Client: The target is a tetracycline repressor-like C-terminal domain-containing protein from Actinomycetes.

Target sequence: MAEELHTQVARYGTLRPGRPGLEDLIREYLSPEHRDNPGVGCPSAALLDEIGRCEDGTRQAYSDGARAILEEISARLTPEDPRSAQAKAIGLFTMLVGTLQLSRALSDQKHADEVLELGIENALAFMG

Starting binder: SEELEDVEEIARLLFRINKILRKAPINSKLISVFLYIMFFGPEDAEEAVESAADDIEDLTEDDREFIELLRELVKVLRRRRRRRRRRRAAQ

Predicted starting complex, target first:
Amino acid sequence: MAEELHTQVARYGTLRPGRPGLEDLIREYLSPEHRDNPGVGCPSAALLDEIGRCEDGTRQAYSDGARAILEEISARLTPEDPRSAQAKAIGLFTMLVGTLQLSRALSDQKHADEVLELGIENALAFMG
Amino acid sequence: SEELEDVEEIARLLFRINKILRKAPINSKLISVFLYIMFFGPEDAEEAVESAADDIEDLTEDDREFIELLRELVKVLRRRRRRRRRRRAAQ
């Protein structure tokens, strides 16, 4: 009950500043609810394959825009020096996307749940 | 195709969003909504954009431009989701 209420507050686009906001994002992104609702998809992840088939101008525009997303993750990791956190932001982004996609691909629900749980632990430890 | 056109439009919107963020300080609540949209999609995003805009005491001109870009982004993302749902239903 408290966990569901906290998640719903995060879904209204109210992320806490800094690392607490990223922790909320990680837990909501790697939630069984998100895994089991692929129609509510992450635009960042869903666009990657299609961008690769686009012409160079579109791929360049996406690359420039993706920088905004990664910089915002970096700023929440190290608010004083977001650029020093760029490598971690890239790692965190790919961990979230890859973990969710792996969990969705598994037919055994216990295994799929374990992937999400370990993914959360991995992402939190990765943030340092 | 319709899917590629949607992707191209989203890419251009993301490009414009990045340009504003580099040029001007944007209210952090709007940036939080942008980040949320890009990880969780357009569901409830219209309400999130408008709620954040209403909560901000002094919107700058750059904040207003950013809000318009978020509205456009949500619109295109919702259109893409509807088209993908129709494709799955037809298979």

Consultant: All structures and outcomes here are computed, and none comes from an experiment.

Client: The binder's Phe39, in helix 2, lies against target Leu25, Tyr29, Ile69, Ile73 and Phe93. Is Phe39Ile likely to strengthen binding?

Consultant: No, it probably weakens it. Ile39 keeps target Leu25, Tyr29 and Phe93 but loses Ile69 and Ile73. The smaller side chain seems unable to span this hydrophobic pocket, so the starting design stays the running best.

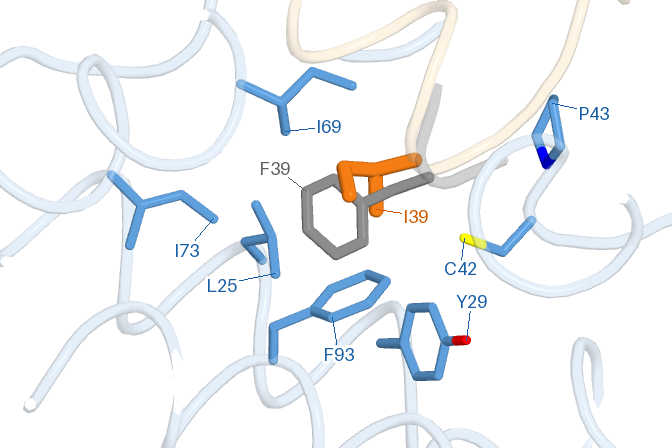
Phe39Ile near target Leu25, Tyr29, Ile69, Ile73 and Phe93, with the old side chain gray, the new one orange and target residues blue. Throughout, dashed lines are the polar contacts of just the one model drawn; the description keeps to bonds found in a majority of the models.

Client: Binder Arg22, in helix 1, forms a salt bridge with target Glu71 but sits near the positive Arg67 and Arg83. Is the Arg22Gln variant predicted to bind more strongly?

Consultant: No, it appears comparable. Gln22 makes no lasting contact with the target. Losing the attraction and the repulsion together may roughly cancel out.

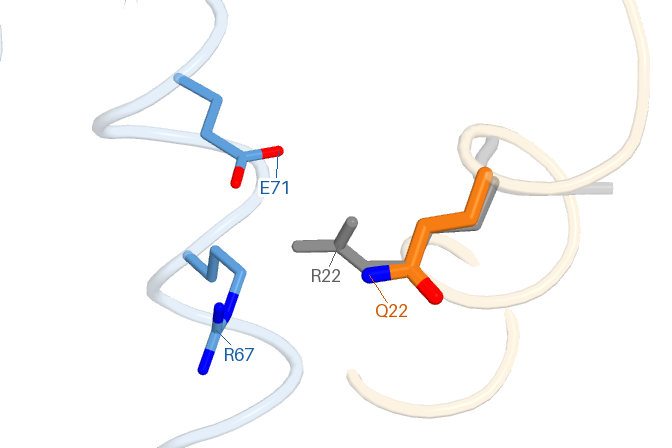
Arg22Gln with target Arg67 and Glu71.

Client: Binder Ala11, in helix 1, rests against target Tyr62. Would you expect Ala11Lys to be beneficial, detrimental or neutral?

Consultant: Strongly detrimental, by prediction. The binder can no longer be placed reliably on the target. A long, charged side chain probably cannot fit where a methyl group did.

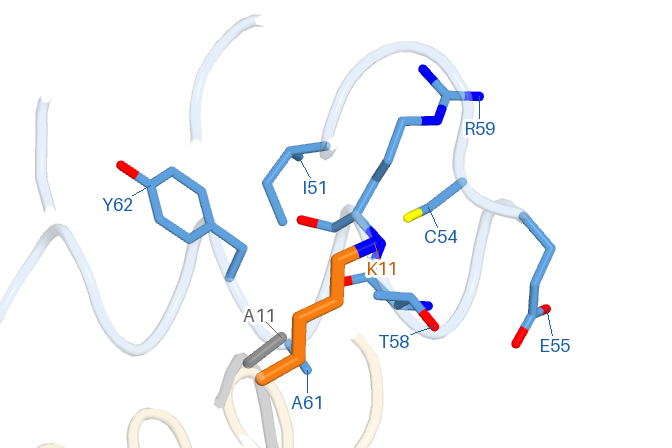
Ala11Lys, laid onto the earlier design's pose, with target Thr58, Ala61 and Tyr62.

Client: Binder Ile37, in helix 2, only grazes target Pro43. Does Ile37Leu strengthen the binder's modelled hold?

Consultant: No, predicted binding stays roughly where it was. Leu37 grazes the same proline, and binder Phe34 picks up target Ala68. So peripheral a position probably cares little about side-chain branching.

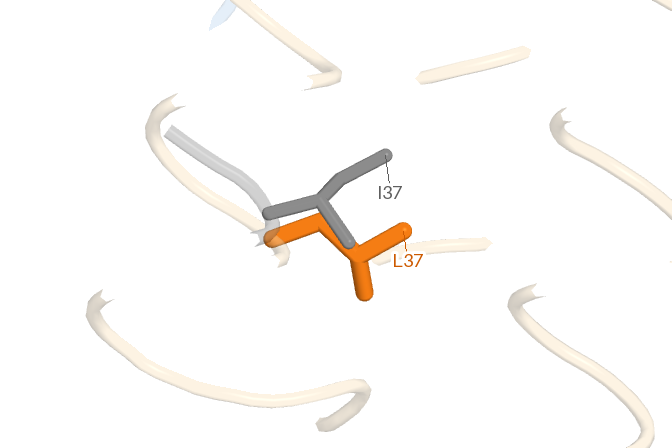
Ile37Leu, with no target residue close enough to be drawn.

Client: Binder Phe34, also in helix 2, leans on target Ile69. Is Phe34Val likely to strengthen binding?

Consultant: No, it probably weakens it. Val34 falls short of the target, and binder Phe39 also loses Ile69. New contacts elsewhere apparently do not replace the ring's hydrophobic cover.

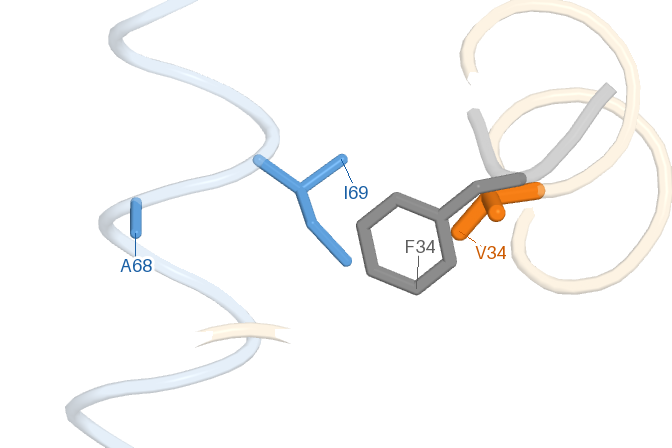
Phe34Val with target Ala68 and Ile69.

Client: Binder Val7, in helix 1, nestles among target Leu47, Glu50 and Ile51. Is the Val7Glu variant predicted to bind more strongly?

Consultant: No, it appears to bind far more weakly, and no dependable binding position emerges. The likely trouble is a negative charge forced against hydrophobic side chains and beside target Glu50.

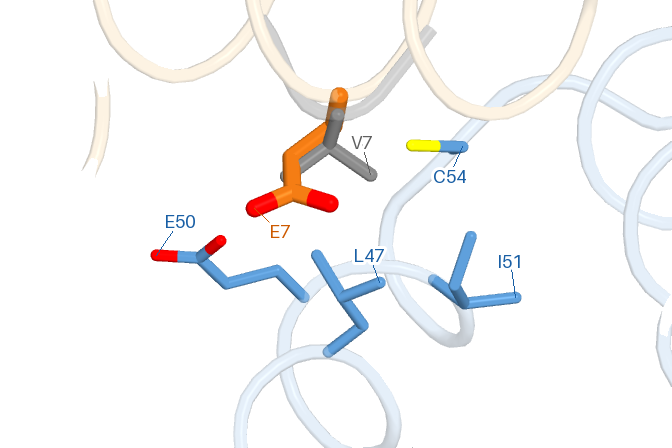
Val7Glu, laid onto the earlier design's pose, with target Leu47, Glu50, Ile51 and Cys54.

Client: Binder Asp44 sits in a loop without a regular partner on the target. Which prediction fits Asp44Leu: beneficial, detrimental or neutral?

Consultant: Neutral. Leu44 reaches target Leu5, Gln8 and Tyr12, and binder Ser32 and Val33 hydrogen-bond to that tyrosine's backbone. The contacts do not explain why this brings no predicted gain.

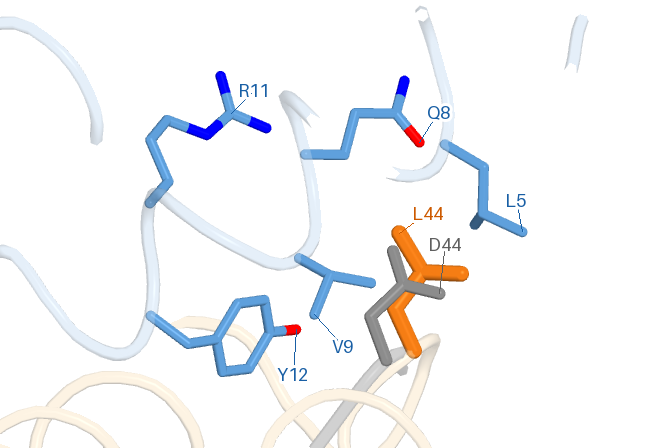
Asp44Leu with target Leu5, Gln8 and Tyr12.

Client: Binder Leu4, in helix 1, brushes target Glu50 and Cys54, while Ile31, in helix 2, meets Glu72. Do Leu4Ile and Ile31Asn together strengthen the modelled hold?

Consultant: No, predicted binding is little changed. Ile4 stays clear of the target, and Asn31 still meets Glu72. Position 31 may not need to be hydrophobic beside that acid, though the paired edits could mask each other.

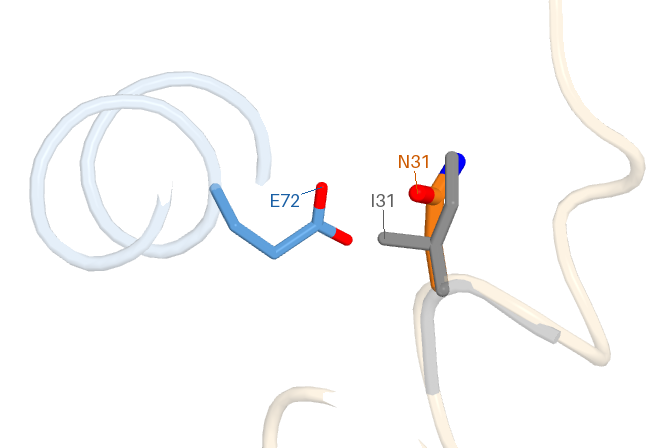
Ile31Asn with target Glu72.

Client: Binder Leu21, in helix 1, skims target Ala68, and Phe40, in helix 2, contacts Leu25, Glu28, Tyr29 and His34. Are Leu21Val and Phe40Val together likely to strengthen binding?

Consultant: No, they probably weaken it. Val21 loses touch with the target, and Val40 only brushes Leu25, Glu28 and Gly41. The emptied space at position 40 is the more obvious suspect, but neither edit appears alone.

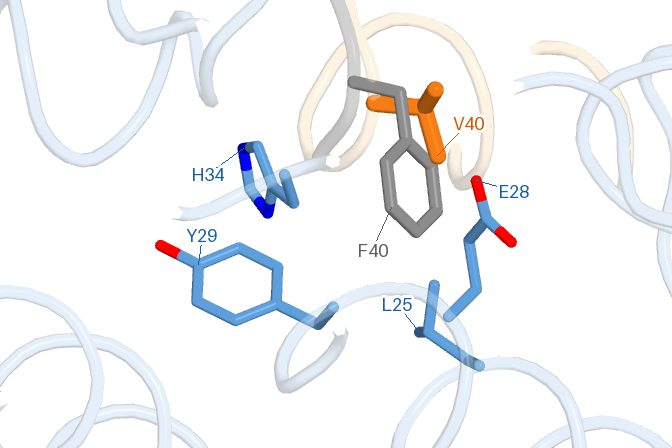
Phe40Val with target Leu25, Glu28, Tyr29 and His34.

Client: Binder Glu43, in a loop, makes glancing contact with target Val40. Is the Glu43Asp variant predicted to bind more strongly?

Consultant: No, it appears comparable. Asp43 keeps both the charge and the glancing contact, so the target probably sees little difference.

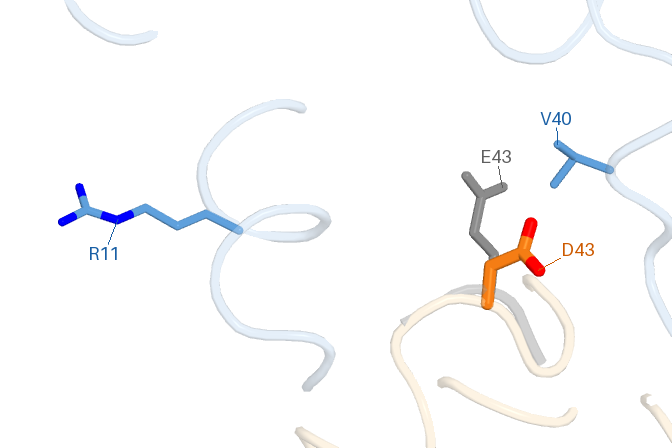
Glu43Asp with target Arg11 and Val40.

Client: Binder Glu3, in helix 1, is near the like-charged target Glu50. Binder Tyr36, in helix 2, touches target Arg11, Gly13 and Glu28, hydrogen-bonding to the last. Are Glu3Asp and Tyr36Trp together predicted to be beneficial, detrimental or neutral?

Consultant: Neutral. Asp3 remains near target Glu50, while Trp36 gives up Glu28 and spreads over Ala10, Arg11, Gly13, Thr14 and Leu15. The broader ring may make up for the lost hydrogen bond. The starting design is still the running best.

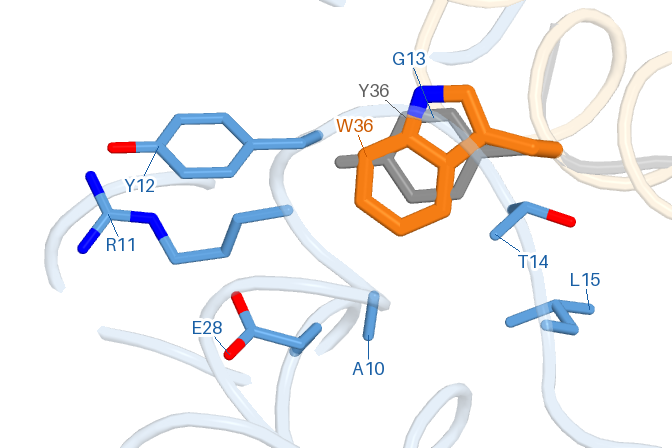
Tyr36Trp with target Ala10 through Leu15, and Glu28.

Client: Binder Phe15, in helix 1, covers target Ala61 and Asp64, and Ile31 meets Glu72. Do Phe15Ala and Ile31Gly together strengthen the modelled hold?

Consultant: Yes, they are predicted to strengthen binding, and both enter the running best. Ala15 keeps target Ala61, and Gly31 just brushes Glu72 and Arg76. Binder Leu21 and Phe34 gain target Ala68, and the backbone of binder Ser28 hydrogen-bonds to target Arg76, although the Arg22 salt bridge and Phe39's contact with Ile69 drop out. Less bulk may let the helices settle closer, but neither edit can be credited separately.

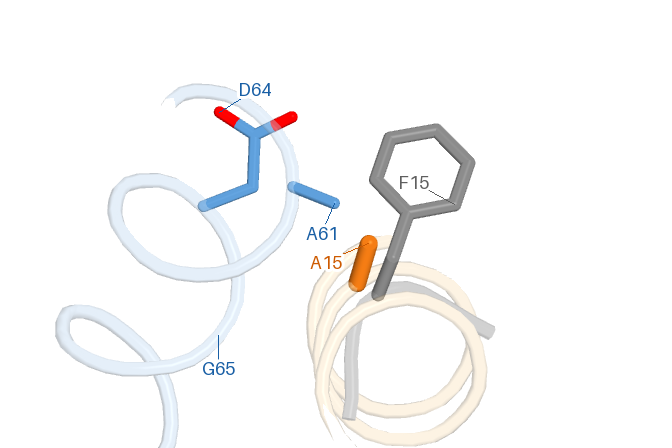
Phe15Ala with target Ala61, Asp64 and Gly65.

Client: In that design, binder Leu35, in helix 2, sits among target Leu25, Glu72, Ile73 and Arg76. Is Leu35Met likely to strengthen binding?

Consultant: No, it probably weakens it. Met35 trades target Leu25 and Ile73 for Leu15, and binder Ser28 loses its backbone hydrogen bond to Arg76. Leucine's branched shape seems to fit here better than an unbranched chain.

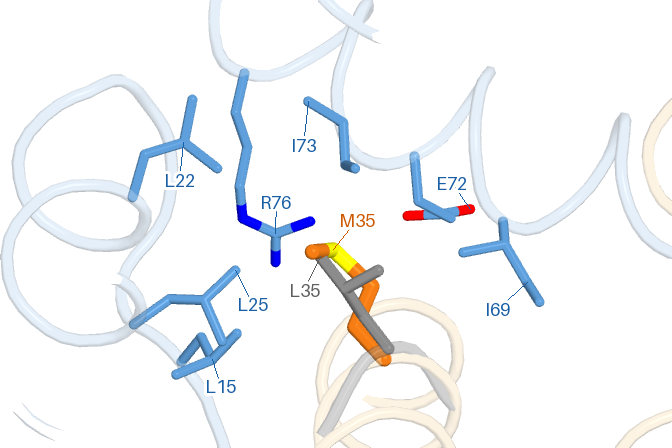
Leu35Met with target Leu15, Leu25, Glu72, Ile73 and Arg76.

Client: Binder Phe40 still contacts target Leu25, Glu28, Tyr29 and His34. Is the Phe40Met variant predicted to bind more strongly?

Consultant: Yes, it appears to bind more strongly, and Met40 joins the running best. It keeps the same partners, while binder Leu21 gains target Glu72, and binder Ser28 gains Pro17 and a further hydrogen bond to Arg76. Methionine has the reach that valine lacks, and its flexibility may let helix 2 seat better than a rigid ring does.

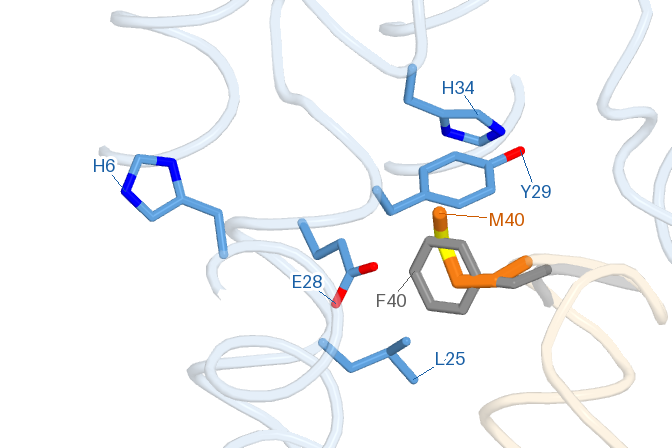
Phe40Met with target Leu25, Glu28, Tyr29 and His34.

Client: Binder Leu35 now rests against target Glu72, Ile73 and Arg76. Would you expect Leu35Gln to be beneficial, detrimental or neutral?

Consultant: Markedly detrimental, in the predictions. Gln35 touches target Leu25 and Glu72 and hydrogen-bonds to Arg76, but loses Ile73. Binder Ser28 loses target Pro17 and its backbone bond to Arg76, and binder Leu21 loses Glu72. Like methionine, glutamine lacks leucine's shape, and its polar amide probably adds a cost in this partly hydrophobic site.

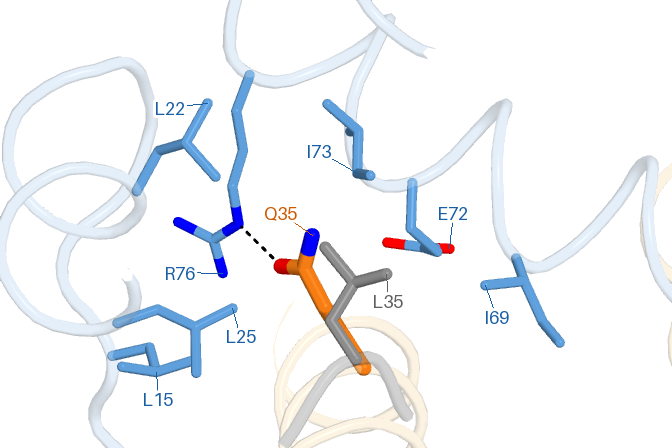
Leu35Gln with target Leu25, Glu72, Ile73 and Arg76.

Client: Binder Ile10, in helix 1, lies against target Leu47. Does Ile10Leu strengthen the modelled hold?

Consultant: No, predicted binding stays about level. Leu10 keeps that contact, and binder Asn18 adds a hydrogen bond to the backbone of target Ala68. Either isomer seems to cover Leu47 adequately.

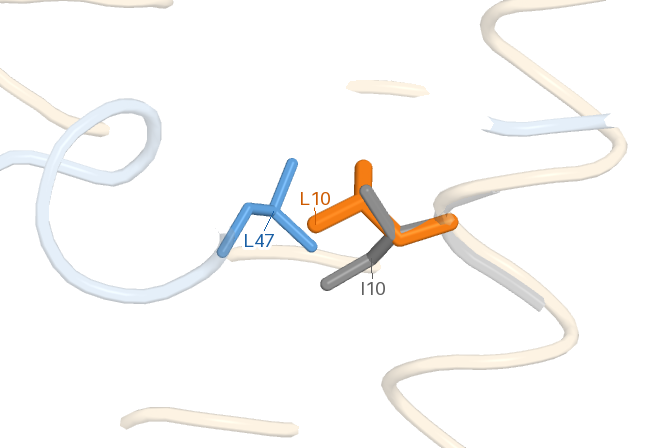
Ile10Leu with target Leu47.

Client: Binder Arg80, in helix 4, forms a salt bridge with target Glu50. Is Arg80Trp likely to strengthen binding?

Consultant: Yes, likely, and it is carried into the running best. Trp80 gives up the salt bridge and lies over target Ala46 and Leu47. Binder Leu14 gains target Tyr62, while binder Val33 and Met38 lose Leu15 and Pro43, respectively. Burying a hydrophobic patch plausibly pays more than an ion pair that competes with water.

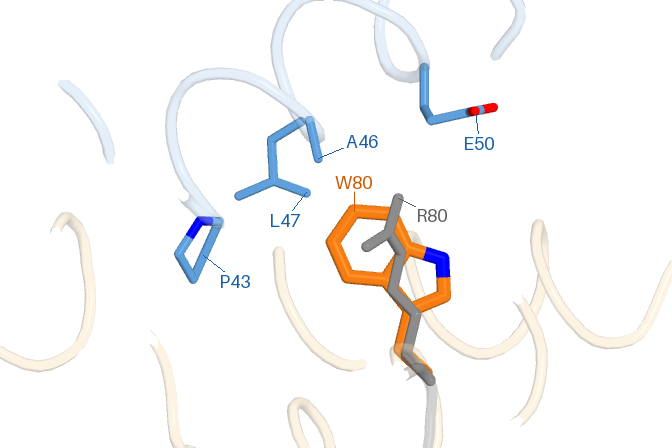
Arg80Trp with target Pro43, Ala46, Leu47 and Glu50.

Client: Binder Arg88, further along helix 4, skims target Pro38 and Gly39. Is the Arg88Tyr variant predicted to bind more strongly?

Consultant: No, it appears comparable. Tyr88 finds no consistent partner, although binder Arg84 gains target Val40 and a salt bridge with Glu50. Position 88 is probably too far out for a ring to bury anything.

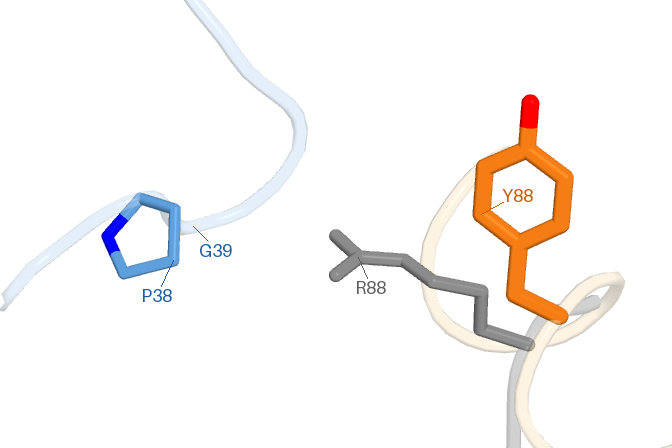
Arg88Tyr with target Pro38 and Gly39.

Client: Binder Leu21 now contacts target Ala68 and Glu72. Which prediction fits Leu21Ile: beneficial, detrimental or neutral?

Consultant: Neutral. Ile21 keeps both partners. Binder Asn18 gains a hydrogen bond to the backbone of target Ala68, while binder Arg22 loses the salt bridge it had regained with Glu71. A hydrophobic residue of the same size seems to serve equally well.

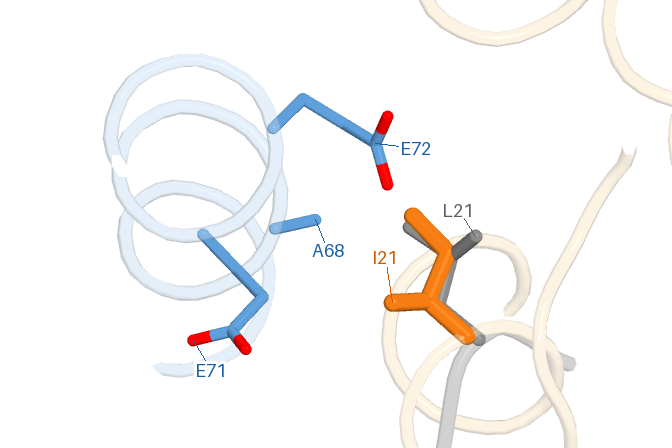
Leu21Ile with target Ala68, Glu71 and Glu72.

Client: Which design comes out best overall?

Consultant: The one carrying Phe15Ala, Ile31Gly, Phe40Met and Arg80Trp. It is predicted to bind far better than the start, and its interface is modelled with confidence.

Final binder: SEELEDVEEIARLLARINKILRKAPINSKLGSVFLYIMFMGPEDAEEAVESAADDIEDLTEDDREFIELLRELVKVLRRWRRRRRRRRAAQ

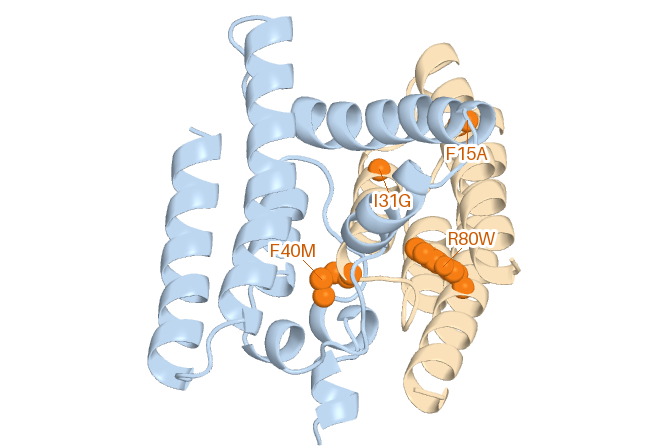
The whole final complex, with the target pale blue, the binder pale orange and side chains that differ from the start as orange spheres.

Client: So what does this target want from a binder?

Consultant: The predictions favor a closely fitted, largely hydrophobic face. On binder helix 2, that means a large ring at 39 for the target pocket lined by Leu25, Tyr29, Ile69, Ile73 and Phe93, another at 34 over Ile69, leucine at 35 against Ile73, and flexible methionine at 40. Polar anchors accompany these: binder Ser28 and Ser32 hydrogen-bond to target Arg76, and the Met38 backbone to target Ser44.

On binder helix 1, they favor small nonpolar residues at 7 and 11, with leucine or isoleucine at 10 and 21. Alanine at 15 and glycine at 31 are favored as a pair. On helix 4, tryptophan at 80 over target Ala46 and Leu47 is preferred to a salt bridge.

They argue against glutamate at 7, lysine at 11, methionine or glutamine at 35, and shrinking 34, 39 or probably 40 to a short branched side chain. The edits at binder positions 22, 37, 43, 44 and 88 leave predicted binding about the same, even where they add contacts.